Side-chain swaps in a minibinder against TnpV

The target was the bacterial protein TnpV, or possibly one domain of it. The site was a mostly helical surface with exposed hydrophobic side chains and charged groups around them. The binder was a 75-residue helical miniprotein that faced it with helices 1 and 3. All structures and binding outcomes here were computed, and none was measured.

Target sequence: MELTYTKCGDYLIPDLVLSDNKEYHIGKYGRLRRAYLKEHRPILYTDLIVTEKLFSHLEKIDTACRERLEIIENAMMQQEGVTEALKAADQMAWVRSMNSIHNRAEEVVLAELVYC

Starting binder: SGKALRAVKKELRAWLFALETDPGMPREEKIRRGKRIKAKARTLKAKNPGDPRVVALMSLFMEPLDTLIALYEAQ

Predicted starting complex, target first:
Amino acid sequence: MELTYTKCGDYLIPDLVLSDNKEYHIGKYGRLRRAYLKEHRPILYTDLIVTEKLFSHLEKIDTACRERLEIIENAMMQQEGVTEALKAADQMAWVRSMNSIHNRAEEVVLAELVYC
Amino acid sequence: SGKALRAVKKELRAWLFALETDPGMPREEKIRRGKRIKAKARTLKAKNPGDPRVVALMSLFMEPLDTLIALYEAQ
Repeated sequence: MELTYTKCGDYLIPDLVLSDNKEYHIGKYGRLRRAYLKEHRPILYTDLIVTEKLFSHLEKIDTACRERLEIIENAMMQQEGVTEALKAADQMAWVRSMNSIHNRAEEVVLAELVYC
Repeated sequence: SGKALRAVKKELRAWLFALETDPGMPREEKIRRGKRIKAKARTLKAKNPGDPRVVALMSLFMEPLDTLIALYEAQ
């Protein structure tokens, strides 16, 4: 049996550590979660590797973060009046508000799902 | 080699569980058990160079194992 690899961003990951032969998509939040586990939860990190669940965990976190981020961003847009009408009236104000919303929503998502 | 891999995994998981749940484990015992597991993992890898599961898994957990040992050595 030959060793095969899956590319995850800039990394090559041995496919046999992926215990179900599943292709894992590990994005930004999965990479941040891995770094957090390595630094602050090394016992859990090691156990996830040994049980061959690390990459499925990272993929689940990444998906959950992206889904949660969309929910929070949409709620903030509604609360703060960030609409297509605003974009048409003042495009630069709309851009500043969307960037602010993204950054604040992302901080919530990271605290809830990545840094715990 | 399947049985030997499971034995290393079992010993590693038992050590990780003890690190979390036994506040009375002496620092030197934490280090000694970690180093013993590392030696067993190296031996398993050396005896099974053609087994991609063994090679891949040992490559992935050796670094975090070293990190844990180093944390306790620094205490």

Each round applied a few swaps to the incumbent, meaning the best design so far, and was compared with it. Swaps always refer to binder residues.

Round 1 was R13Y/L68F. In helix 1, R13 formed a salt bridge with target D47 and lay against V50 and T51, while L68 in helix 3 covered target P42 and I43. Here the swaps lowered predicted binding sharply, and no reliable pose emerged. Tyrosine cannot replace arginine's charge, and phenylalanine may have been too bulky, so either could have been responsible.

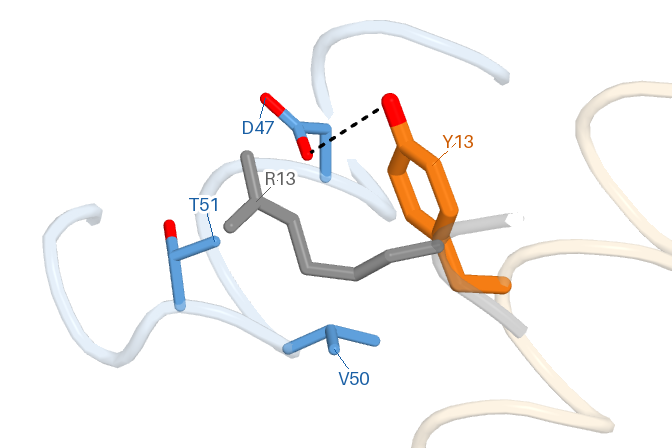
R13Y beside target D47, V50 and T51, with the old side chain gray, the new one orange and target residues blue. Throughout, dashed lines are the polar contacts of just the one model drawn; some don't hold up in repeat predictions, and the text doesn't count them.

Round 2 tried L12E/R13N/A56P. L12 rested on target T46 and V50, R13 paired with target D47, and A56 had no steady contact. With these swaps, predicted binding went far down. The binder docked differently, with N13 hydrogen bonding to target R34 and E12 finding no lasting partner. A charge on a hydrophobic face, a lost salt bridge and a proline in helix 3 were all plausible causes.

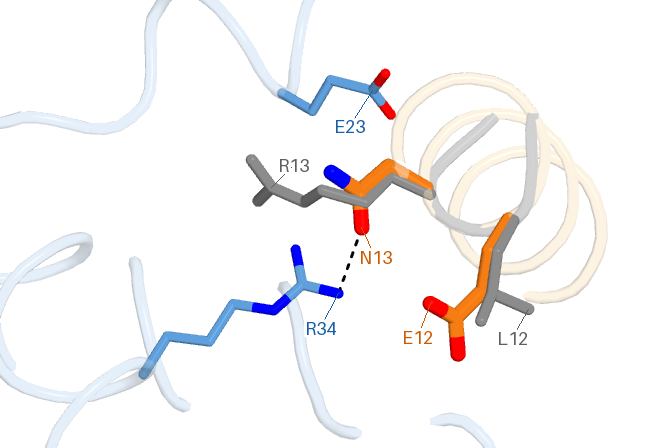
R13N and L12E with target E23 and R34, the old binder laid onto the new pose.

Round 3 was E20W/L57A. E20 leaned on target I43, and L57 only grazed target I49 and E52. The pair made modelled binding no different to speak of, and the incumbent stayed. W20 hardly reached I43 and A57 lost contact, but the pose shifted, bringing binder F61 onto target V50 and binder P64 onto target T46. Those gains may have offset the losses.

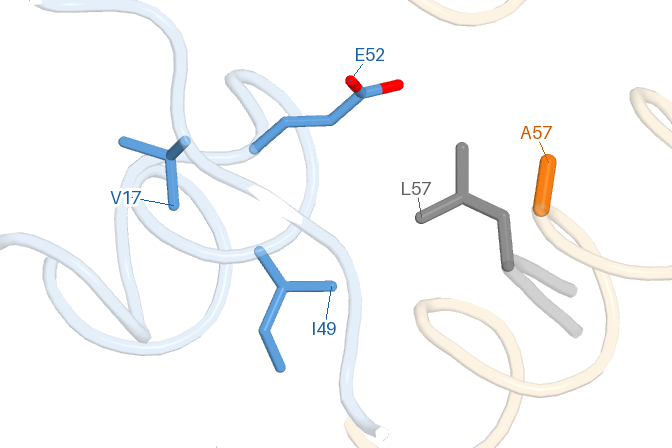
L57A near target V17, I49 and E52.

Round 4 combined L16T/E20F. L16 sat centrally against target I43, T46 and D47, with E20 also on I43. The prediction left the binder holding the target far less tightly, without a dependable pose. Threonine is shorter, more polar and less helix-friendly than leucine, which may have undermined the central packing, though E20F could have contributed.

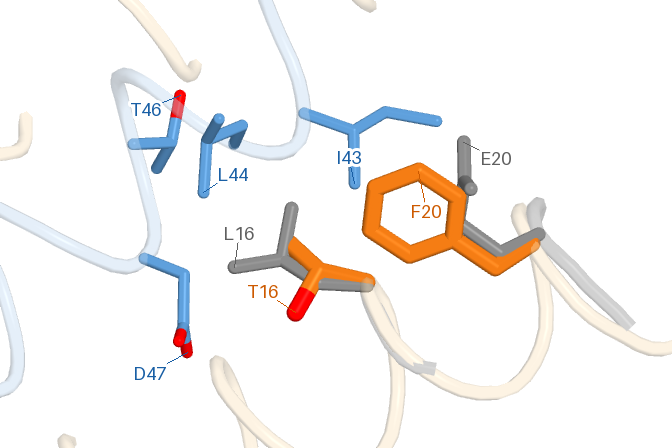
L16T and E20F by target I43, L44, T46 and D47, the variant laid onto the earlier pose.

Round 5 was L16M/E63D, changing the leucine on target I43, T46 and D47 and a glutamate that brushed target K38. This variant's computed binding was much weaker than the incumbent's, and its placement was uncertain. Both swaps were conservative, so perhaps leucine's exact shape mattered, or the shorter aspartate suited helix 3 poorly.

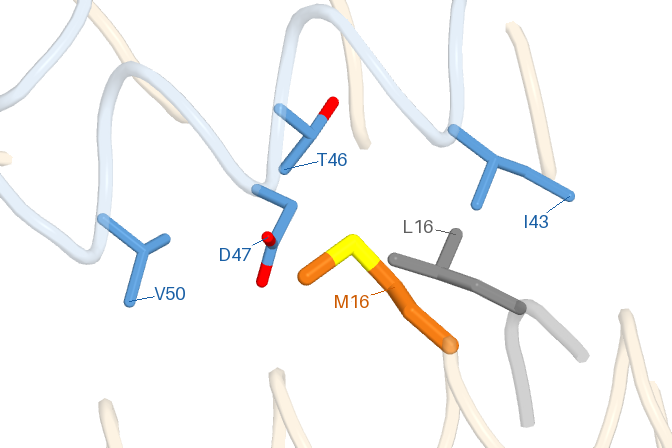
L16M among target I43, T46, D47 and V50.

Round 6 tried L19N/P64Y. L19 touched target I43, and P64 lay against target Y45. Once these were introduced, the design became a far weaker predicted binder with no settled pose. Asparagine gave up hydrophobic contact, and tyrosine may have been too large where helix 3 approached the target.

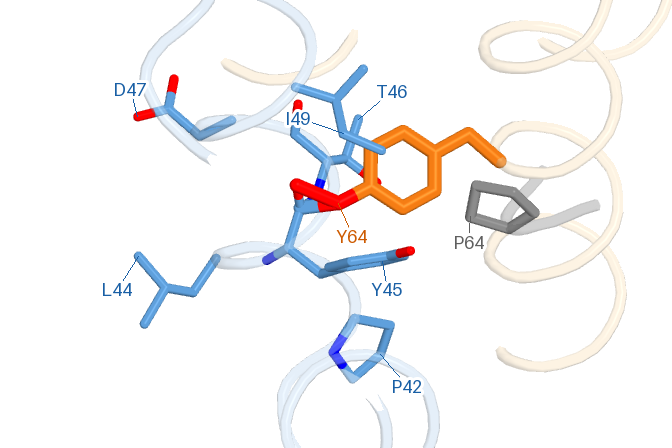
P64Y with target P42, L44, Y45, T46, D47 and I49.

Round 7 was L12F/L44I/P64N. L12 covered target T46 and V50, P64 met target Y45, and the binder's L44, in helix 2, had no steady target contact. Here the swaps lowered modelled binding steeply, leaving no trustworthy complex. Crowding at position 12 was one possible cause, and asparagine's poor helix propensity another.

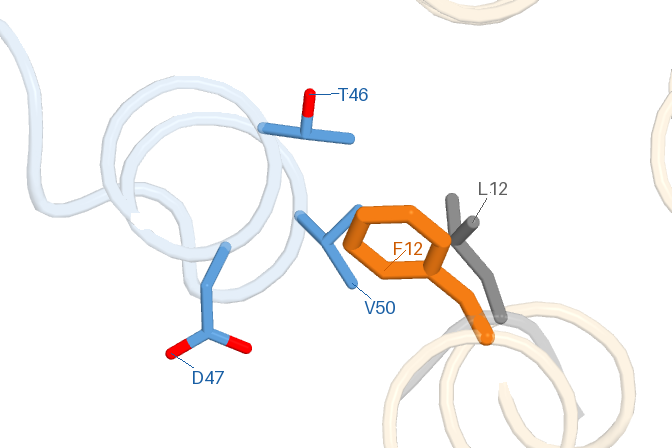
L12F by target T46, D47 and V50, the variant laid onto the earlier pose.

Round 8 paired L16V/R53Q. L16 spanned target I43, T46 and D47, whereas R53 made no lasting contact. With this pair, expected binding went down a long way. V16 kept T46 and D47 but lost I43. Binder F61 and P64 gained packing, yet L12 left target T46, the R13 bridge to target D47 broke, and E20 came near that same negative charge. The shorter valine probably let helix 1 settle in a less favorable position.

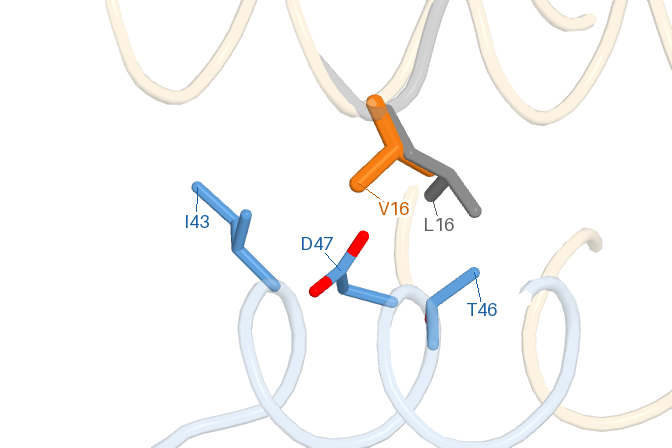
L16V with target I43, T46 and D47, the old binder laid onto the new pose.

Round 9 was L12Q/L16S, replacing the leucines that together covered target I43, T46, D47 and V50. The swaps made predicted binding weaker, though the drop was not drastic. Q12 still lay on V50 and S16 hydrogen bonded to D47. Binder F61 and P64 picked up contacts, while R13 slipped off target V50. These gains apparently could not repay the lost hydrophobic cover.

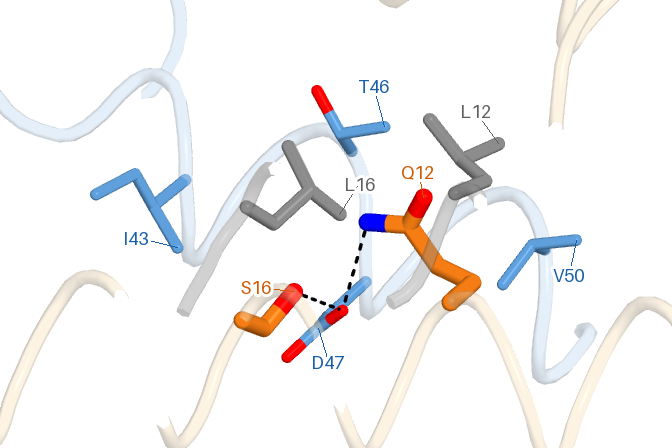
L16S and L12Q against target I43, T46, D47 and V50.

Round 10 tried L19I/P64Y, at the residues touching target I43 and Y45 respectively. By the prediction, this left the binder attached much less tightly, with no convincing pose. Position 19 stayed hydrophobic this time, which cast more suspicion on the tyrosine shared with round 6, although it was never tested alone.

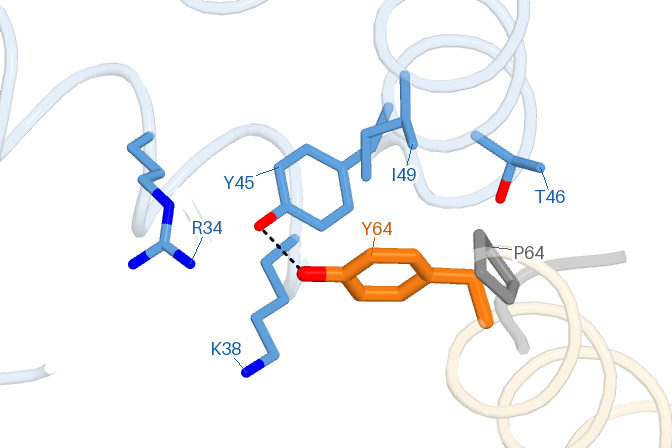
P64Y with target R34, K38, Y45, T46 and I49.

Round 11 was K9E/E20N/L57E. K9 lay on target V50 and bridged to target E52, E20 touched target I43, and L57 skimmed target I49 and E52. This variant's modelled binding was far below the incumbent's, and no clear pose formed. Both new glutamates would have sat near E52, so repulsion was a likely factor.

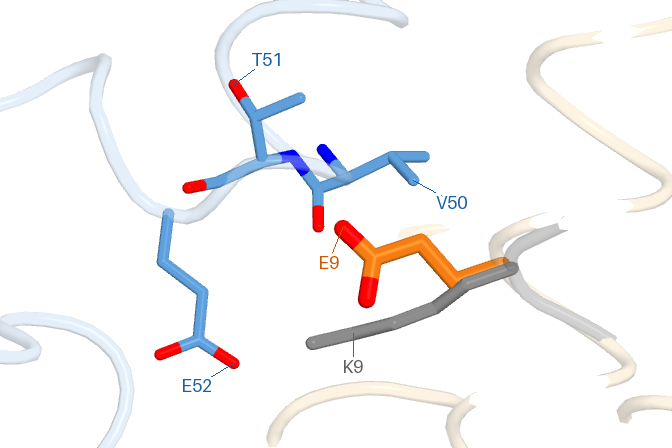
K9E by target V50, T51 and E52, the variant laid onto the earlier pose.

Round 12 combined K9E/E20F/L68I. K9 paired with target E52, E20 met target I43, and L68 covered target P42 and I43. Once these went in, the design became a much weaker binder in the calculation, lacking a reliable pose. Charge reversal opposite E52 was again a suspect, but E20F had also appeared in an earlier loss.

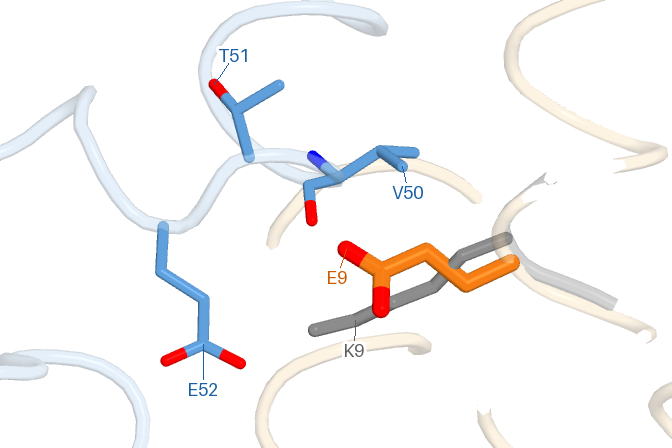
K9E facing target V50, T51 and E52, the variant laid onto the earlier pose.

Round 13 was P64E/L68M, at the helix 3 residues on target Y45 and on P42 and I43. Here the swaps kept predicted binding about steady, so the incumbent remained. E64 bridged to target K38 and lay along Y45, T46 and I49, while M68 kept leucine's partners. The pose shifted and helix 3 gained further contacts, but binder L12, R13 and L16 each lost some packing. One helix seemed to gain at the other's expense.

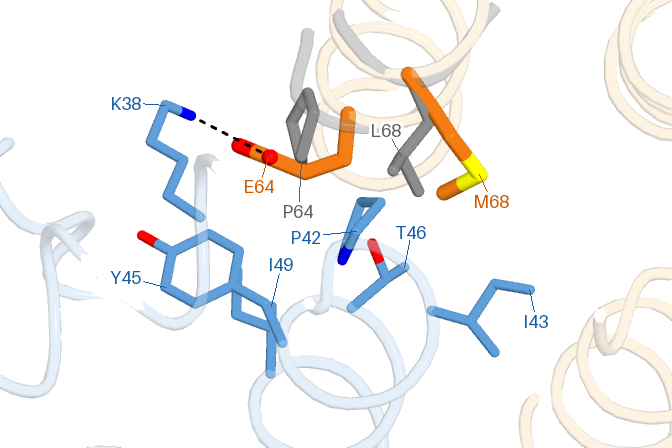
P64E and L68M with target K38, P42, I43, Y45, T46 and I49, the old binder laid onto the new pose.

Round 14 tried L16G/Y72N. L16 lay across target I43, T46 and D47, and Y72 just reached I43. With these swaps, computed binding went down heavily and the docking became uncertain. Glycine removed the central side chain and probably loosened helix 1 as well.

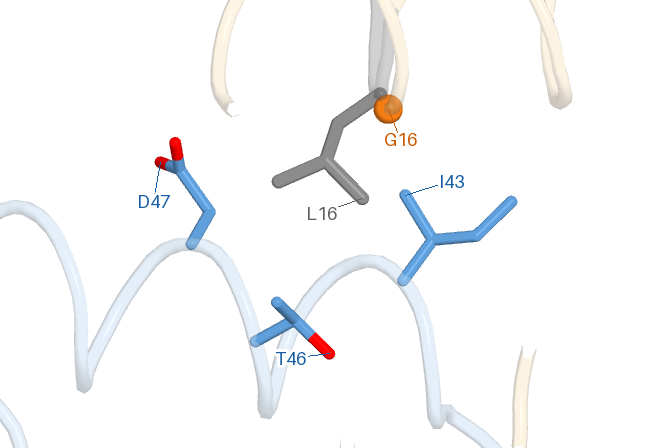
L16G by target I43, T46 and D47, the variant laid onto the earlier pose.

Round 15 was R13A/L60Y/F61H. R13 bridged to target D47, L60 lightly touched target R34 and I49, and F61 rested on I49. The trio made expected binding far weaker, with no credible pose. Losing the salt bridge while putting a more polar ring against I49 plausibly weakened both helices' contacts.

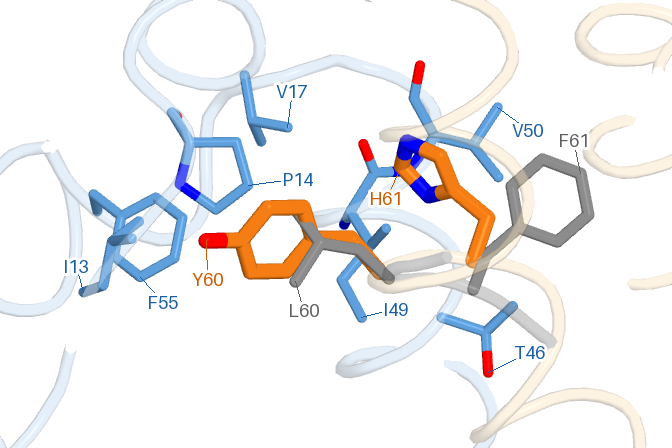
L60Y and F61H with target I13, P14, V17, T46, I49, V50 and F55, the variant laid onto the earlier pose.

Round 16 paired L16F/P64L, changing the contacts with target I43, T46 and D47 and with target Y45. The model left the binder holding on far less tightly, in no definite position. Both replacements were larger hydrophobics, suggesting that fit mattered more than added nonpolar surface.

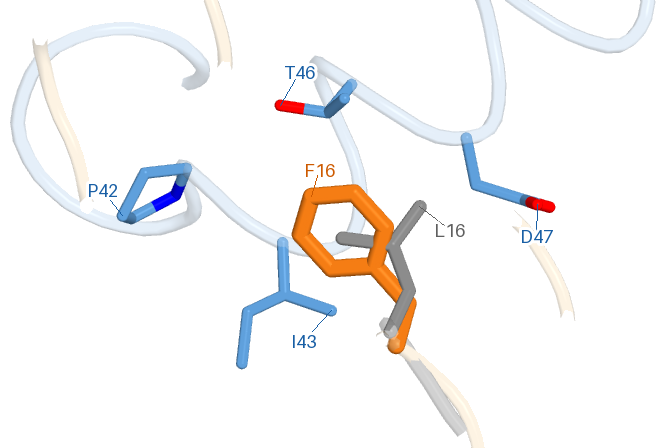
L16F by target P42, I43, T46 and D47, the variant laid onto the earlier pose.

Round 17 was R13N/E20P/A56D. R13 held target D47, E20 touched target I43, and A56 had no regular partner. This variant's predicted binding was much weaker than the incumbent's. It docked another way, with N13 on target E23, P20 grazing target E52 and D56 bridging to target R31. Losing the arginine and putting proline into helix 1 probably undid the original arrangement.

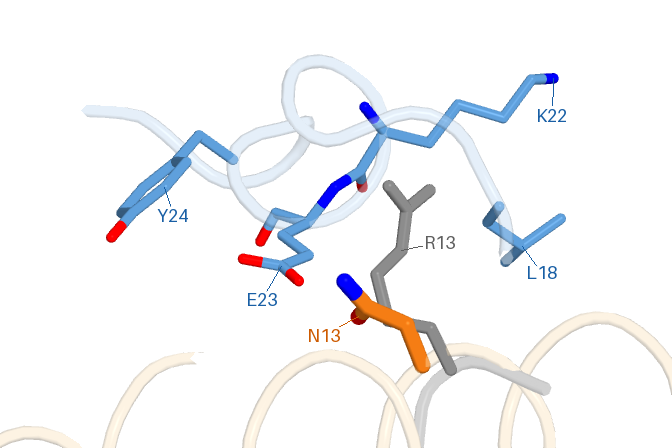
R13N with target L18, K22, E23 and Y24, the old binder laid onto the new pose.

Round 18 tried L12I/R53Y. L12 sat on target T46 and V50, and R53, in helix 3, had no steady contact. Once these were introduced, the design became a tighter predicted binder and the new incumbent. I12 kept only V50, while Y53 reached target T6 and P14. The pose shifted, seating binder F61 on target V50 and binder P64 on target T46 and I49. The ring may have extended the interface while isoleucine preserved hydrophobic contact, but neither was tested separately.

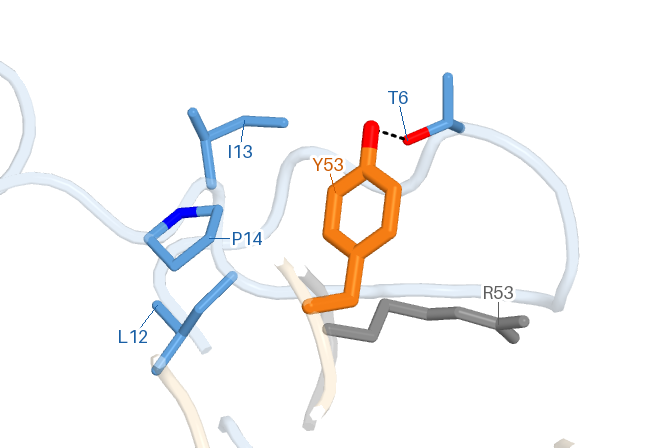
R53Y with target T6, L12, I13 and P14, the old binder laid onto the new pose.

Round 19 added P64G/T67I/L71K to that design. P64 now lay on target T46 and I49, T67 had no steady contact, and L71 grazed target P42. Here the swaps raised predicted binding, and all were kept. The G64 backbone hydrogen bonded to T46, I67 packed against target K38 and Y45, and K71 still only brushed P42. Binder Y53 also gained target E52, L60 reached target F55, and E63 bridged to target R34. Glycine may have let helix 3 approach more closely while isoleucine supplied new nonpolar surface, though the credit could not be divided.

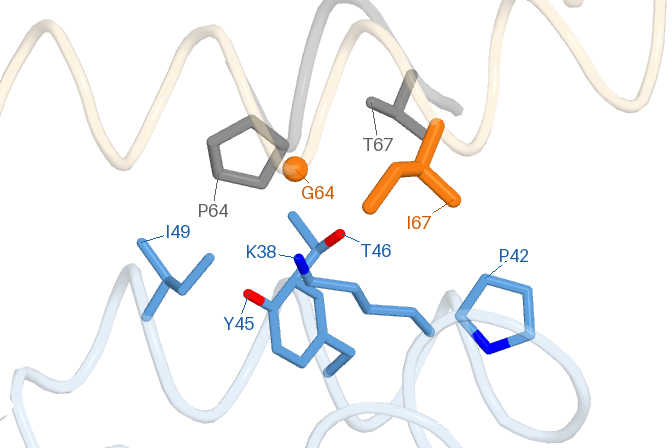
P64G and T67I with target K38, P42, Y45, T46 and I49.

The best design overall carried L12I/R53Y/P64G/T67I/L71K. Its predicted binding was far stronger than the starting binder's, and its interface was modelled with confidence.

Final binder: SGKALRAVKKEIRAWLFALETDPGMPREEKIRRGKRIKAKARTLKAKNPGDPYVVALMSLFMEGLDILIAKYEAQ

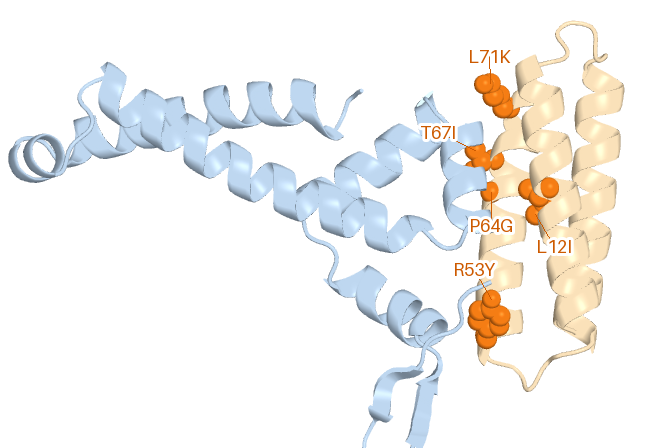
The whole final complex, with the target pale blue, the binder pale orange and the side chains that differ from the start as orange spheres.

On helix 1, the predictions favored leucine at 16 against target I43, T46 and D47, an aliphatic residue at 12 on target V50, and the positive K9 and R13 opposite target E52 and D47. Every variant that replaced K9, R13 or L16 fared worse, though always alongside other swaps.

On helix 3, they favored hydrophobic cover, with L60 on target F55, F61 on target I49 and V50, I67 on target K38 and Y45, and L68 on target P42, I43 and T46. Polar contacts completed the face, with Y53 hydrogen bonding to target E52, and E63 to target Y45 while also pairing with R34 and K38. Position 64 did best in the design with glycine, and glutamate was tolerated there. The changes to avoid, on these predictions, were tyrosine, leucine or asparagine at 64, new acids near target E52, new prolines in the helices, and polar replacements for the central hydrophobic residues.